# Fitting a minibinder to a TIGR00266 family protein

This site on a TIGR00266 family protein from the Rhizobium/Agrobacterium group poses a mixed chemical problem. Phenylalanines and methionines offer greasy surfaces, but charged side chains lie among them, and a strand exposes backbone groups that need hydrogen-bond partners.

Target sequence: MKFNVVGDGDNLLHVSLGLDEEINCESGAMVMMESNLDLKGEMKGGFFSAIGRKLTNGESFFTQSIKANRGNGETLLSPTLPGNIEVLECDRQRQYFLNDGAFLASASAVSVKMRMQSVGRALFGGTGGFFIGQTEGEGLLAVSGFGTTFTLDVDTPPDSPTTIDNTHVVAWDSNLRYELALSTNKSSGLLGSMFNSAISGEGIVTKLSGKGKVIICSRNISSFVSWIGSQVAPSR

Starting 74-residue binder: SIMDRQLDVLVDLLREQIVGKGRTQKEVIPIMRKLFEANGVIFDSDEEAQEFLSKTYIKAKTILDAQEAEAKLQ

In silico complex, binder last:
């Protein structure tokens, strides 16, 4: 199978599948697929009344699958947010952590396990940035970010880590050590700082140390949603 | 976030379980947990799971209640 990033500035993932090849992709990502391909695991419309049966059949409500059951075929996939796509390869030496919302597609042999982070638990707030995925298996992986993506080289010791606003983090090498921490921008003492972070889900940073790569994106989805909300003023 | 993208599915689950079957929050939470775990979510403790699922339930229930109220205006 092949993954190719296409489009200028706002990307699509072009996937070429041979016979019997299968990918997992984000639900709703399919833009176009050729007739040799089948899409499975859609959670749309009249399927909701059978959620219990879907669980027993092993169907996913987070992801869909596309399989070339009848021969070679191609598909175009898009992330939910406008921006860039990065193609990665998982193997015995290369695995990744994925921030919440980064996953777009993978070879079916690549799986992502998601863990809730302690910062989110302790603060009683923020649902968007509190899950981190960890890849397993071997094959192609595609991730996406809001806006333009950049790859940074991290080479920092644990006592002087590279600090990144969590909402700008897409994915990083699993060899890197990471820690999620509260931003120190709030001036209210400890309890006030904890409550502010819990309410907004913002003000979390990702601290990275060791030697490896991190992919970041240029836009902050939380700031964008807040700005949209301020522009859609209620009539009162 | 993963939860925001699947919120419509969760609202429909709650409609089936609450409106259709009359289940309480305490009865629905284990069903939600099974759904998330079947989809690759790993909870490190029961306390972590309960906290996340309770907040997620309230968020989905709020949307469900708004939809049910709107439907009754017809």

All structures and binding outcomes here are computer predictions, not measurements. Each variant is built on and compared with the parent, the best design so far.

## I2M, D12T and L35E

Carrying I2M, D12T and L35E, the binder is predicted to attach less firmly. No reliable pose emerges. In the parent, Ile2 touches target Phe62 and Met114, while Leu35 rests on target Leu55 and Phe61. Glu35 may put charge against that greasy surface, though no mutation is isolated.

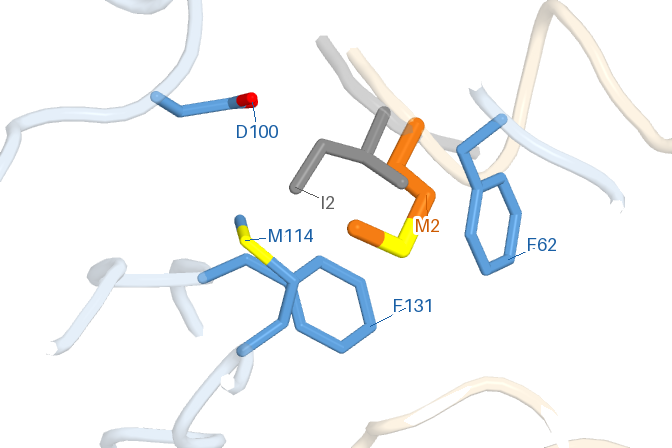
I2M near target Phe62, Asp100 and Met114, with the old side chain gray, the new one orange and target residues blue. Each close-up shows one of several predicted models, with close polar atoms joined by dashes; the text follows the consensus of the predictions, so the two can differ.

## Q6I and E16V

The predicted outcome for Q6I and E16V is roughly a wash. Binder Ile6 keeps glutamine's contacts with target Phe61 and Phe62, and Val16 settles against target Phe48. Other contacts with Phe62 disappear, perhaps offsetting the added packing.

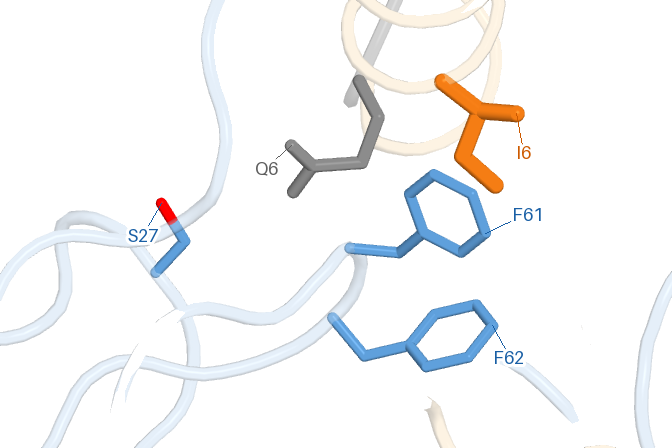
Q6I beside target Phe61 and Phe62.

## N39I, I42M and E51W

For N39I, I42M and E51W, the computed call is little change. Binder Ile39 gives up asparagine's hydrogen bonds to the target's Ser60–Phe62 loop. Met42 preserves isoleucine's contacts, while Trp51 reaches target Met116 and the pose shifts. New packing may compensate for the lost bonds.

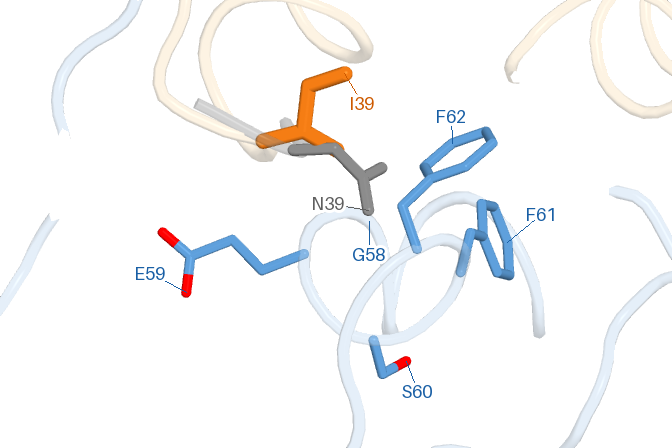
N39I beside target Ser60, Phe61 and Phe62.

## S1K, M3L and Q6M

The short version for S1K, M3L and Q6M: better binding is expected. Binder Lys1 lies against target Asp100, which serine only grazed, plausibly a favorable pairing of charges. Leu3 brushes target Thr127 and Gly129, and Met6 retains the contact with target Phe62 but not Phe61. All three carry forward, with the credit shared.

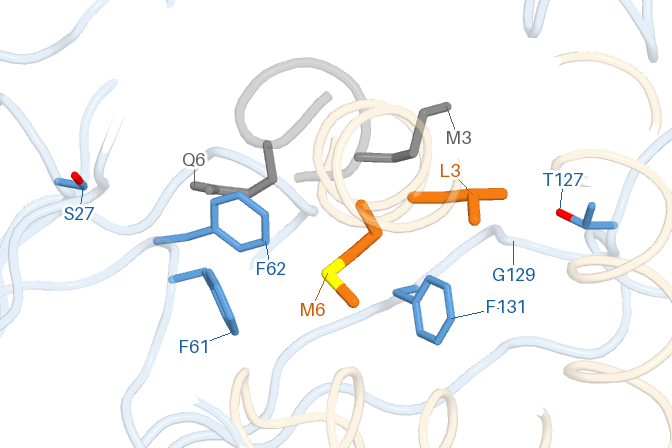
M3L and Q6M near target Phe61, Phe62, Thr127 and Gly129.

## L13Q, I42A and F52Y

With L13Q, I42A and F52Y, the binder should attach less firmly in the model. Binder position 13 trades target Ile51 for Leu55. Ala42 keeps its backbone hydrogen bond but no longer reaches target Lys113, and Tyr52 loses target Thr127 and Gly129. Thinner packing is a plausible cause.

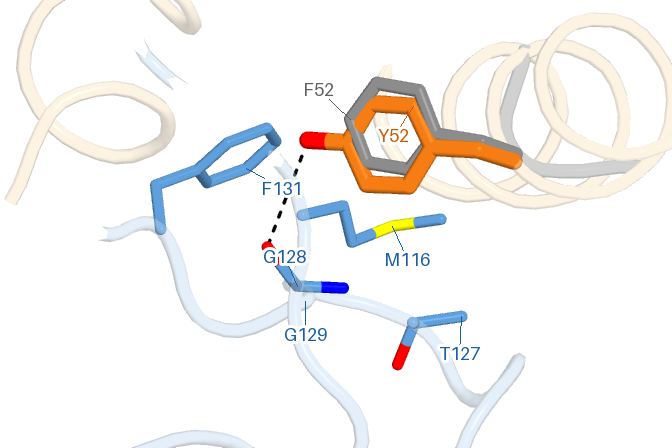
F52Y near target Met116, Thr127, Gly129 and Phe131.

## R5K and L35F

Against the parent, R5K and L35F come out about even in predicted binding. Binder Lys5 stays on target Phe62 but loses arginine's hydrogen bond to its backbone and the salt bridge to target Glu26. Phe35 adds Phe62 to leucine's contacts. Either the bridge is dispensable or aromatic packing compensates.

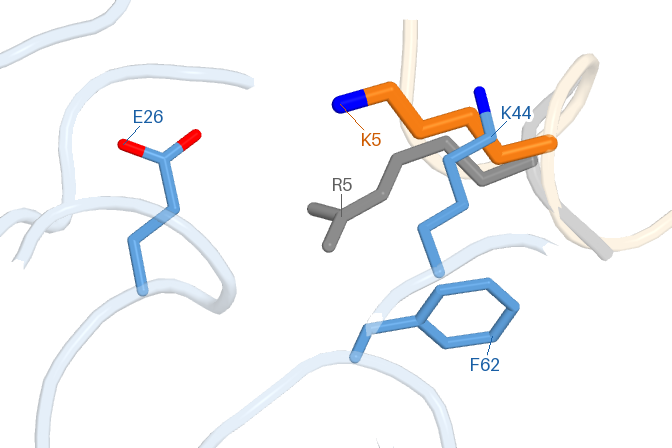
R5K near target Glu26 and Phe62.

## K1E, E16A and D44L

The computed call on K1E, E16A and D44L is much weaker binding. The model finds no dependable pose. Binder Glu1 would bring negative charge toward target Asp100, and Leu44 cannot replace aspartate's salt bridge to target Arg115. Either could matter, whereas the parent's Glu16 only skims the target.

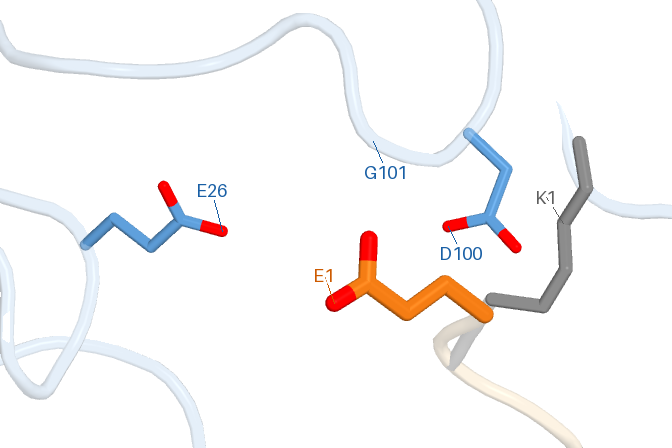
K1E near target Glu26 and Asp100.

## E16F and E48A

In brief, E16F and E48A are expected to worsen binding. Binder Phe16 gains packing on target Phe48, but binder Asp12 loses it. Ala48 hardly reaches target Met116, where glutamate lay, suggesting that this position benefits from length.

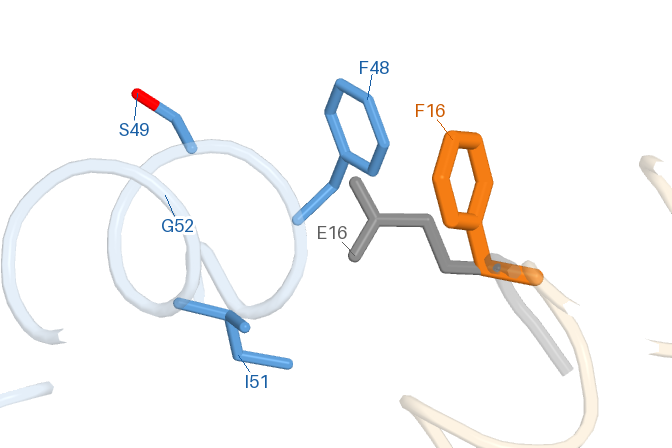
E16F beside target Phe48 and Ile51.

## R15I, E51D and F52Y

Carrying R15I, E51D and F52Y, the binder has a weaker predicted hold. Binder Ile15 touches target Phe48 as arginine did, but the shorter Asp51 loses the salt bridge to target Arg121. Tyr52 again loses target Gly129, hinting that its hydroxyl fits poorly.

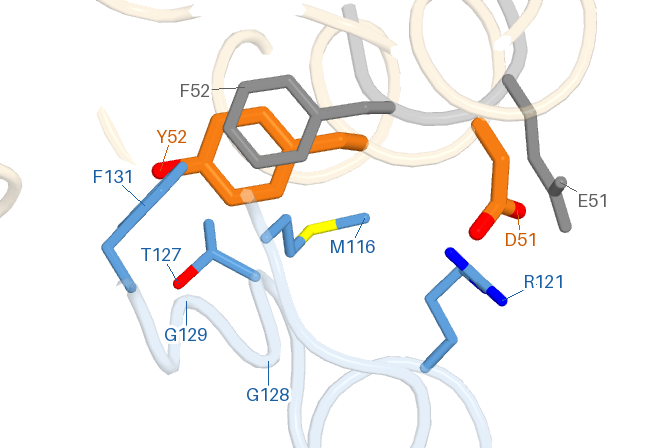
F52Y and E51D near target Met116, Arg121 and Phe131.

## K1D, I2K and V41L

The modelled outcome for K1D, I2K and V41L is a large loss. No trustworthy pose remains. Binder Asp1 could repel target Asp100, while Lys2 puts charge where isoleucine touched target Phe131. Leu41 also enlarges a side chain resting on that ring, so the blame cannot be assigned.

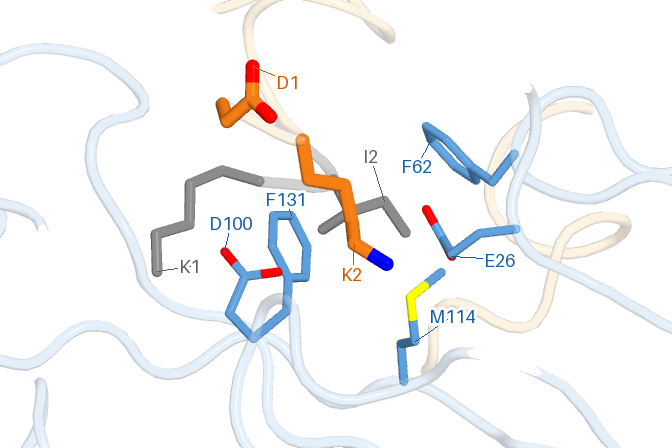
I2K and K1D near target Asp100, Met114 and Phe131.

## I2L and L35M

For I2L and L35M, the prediction is improved binding. Binder Leu2 keeps the backbone hydrogen bond to target Asp100 and now spans target Phe62, Met114 and Phe131. Met35 retains leucine's partners, target Leu55 and Phe61. Leucine's different branching may fit the hydrophobic cluster better, though it is not tested alone. Both mutations join the parent.

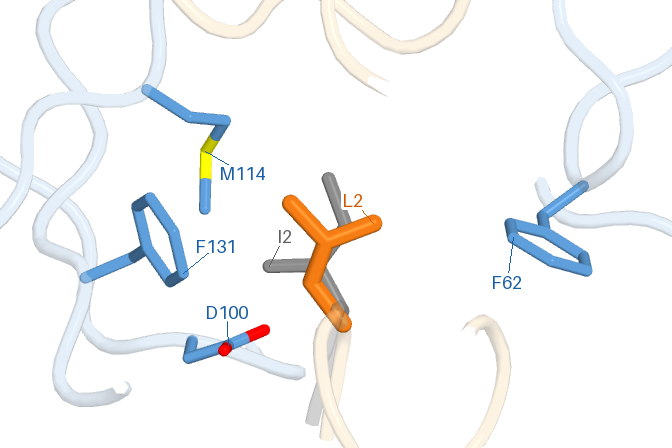
I2L among target Phe62, Asp100, Met114 and Phe131.

## R5Q and E48D

The short version for R5Q and E48D: far worse predicted binding. Neutral binder Gln5 loses the salt bridge to target Glu26, which binder Lys1 takes over. Asp48 leaves target Met116 to pair with Arg121, and binder Leu2 slips off target Phe62. The new ion pairs apparently fail to repay these losses.

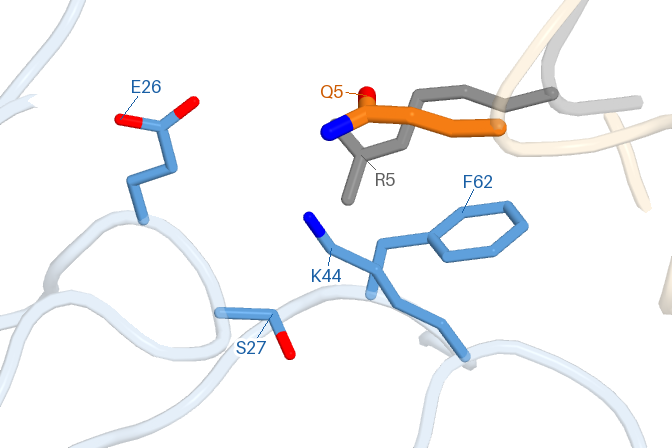
R5Q near target Glu26 and Phe62.

## L13V, I18V and E48Q

With L13V, I18V and E48Q, the binder is expected to attach more firmly. Binder position 13 still only grazes the target, position 18 makes no lasting contact, and Gln48 lies on target Met116 as glutamate did. Glutamine keeps the length without the charge, but the contacts do not explain the gain. All three carry forward.

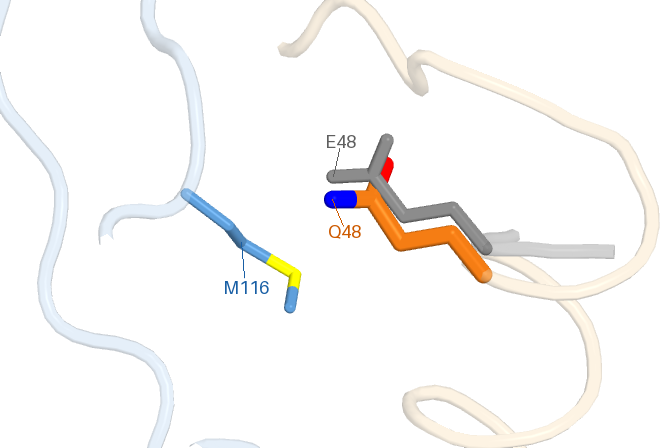
E48Q beside target Met116.

## L3F, R5D and E16P

Relative to the parent, L3F, R5D and E16P bring a large predicted loss. Binder Phe3 moves from target Gly129 to Phe131. Asp5 abandons target Glu26 and Phe62 for Lys44, which binder Lys1 also approaches, bringing like charges together. Pro16 loses target Phe48 and may distort the binder's first helix.

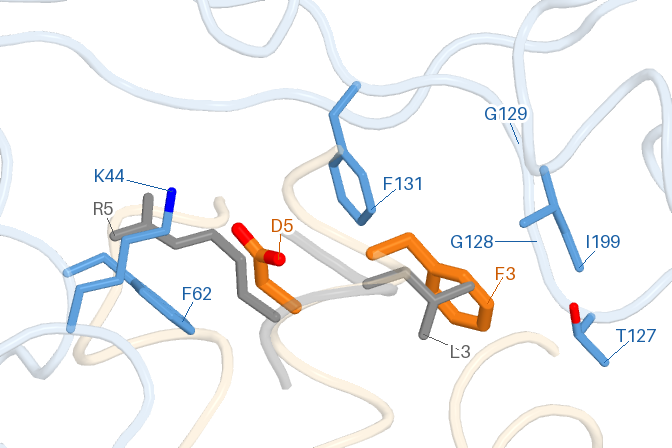
R5D and L3F near target Lys44, Phe62 and Phe131.

## K1D, M35L and I42Y

The computed call for K1D, M35L and I42Y is greatly weakened binding. Binder Asp1 sits close to target Asp100, like charge against like. Leu35 keeps methionine's contacts, while Tyr42 loses target Lys113. Repulsion is a reasonable suspect, since every variant with an acid at position 1 fares badly.

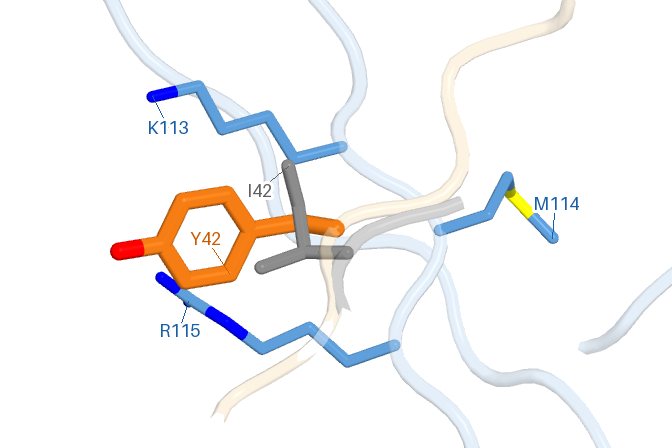
I42Y near target Lys113, Met114 and Arg115.

## The final design

The best design carries S1K, I2L, M3L, Q6M, L13V, I18V, L35M and E48Q. It is predicted to bind far better than the starting binder, with a confidently modelled interface.

Final sequence: KLLDRMLDVLVDVLREQVVGKGRTQKEVIPIMRKMFEANGVIFDSDEQAQEFLSKTYIKAKTILDAQEAEAKLQ

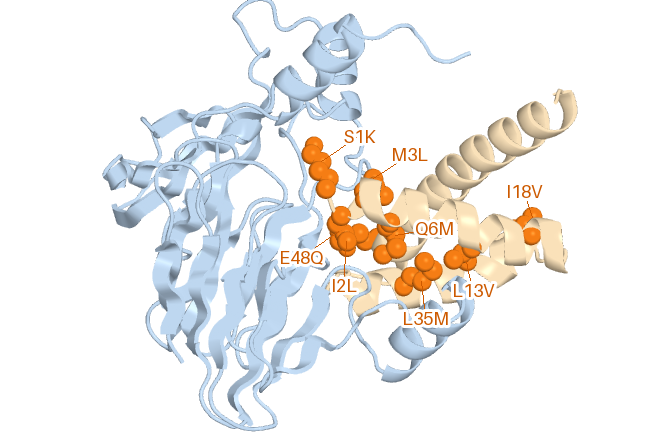
The final complex, with the target pale blue, the binder pale orange and mutated side chains as orange spheres.

## What this target wants

The predictions favor hydrophobic coverage of target Phe61, Phe62, Met114 and Phe131, supplied by binder Leu2, Met6, Val9, Met35, Val41 and Phe52. Binder Gly40 and Ile42 add backbone hydrogen bonds to target Met114. Binder Asn39 bonds to the target's Ser60 loop, although one variant tolerates its replacement.

Near target Asp100 and Glu26, the predictions favor positive side chains at binder positions 1 and 5. Position 48 seems to suit a long side chain that reaches target Met116, and position 42 one that reaches target Lys113.

The choices to avoid appear to be acids at binder positions 1, 5 and 35, lysine at 2, short side chains at 48 and tyrosine at 52. Because these mutations always come with others, each preference remains an inference.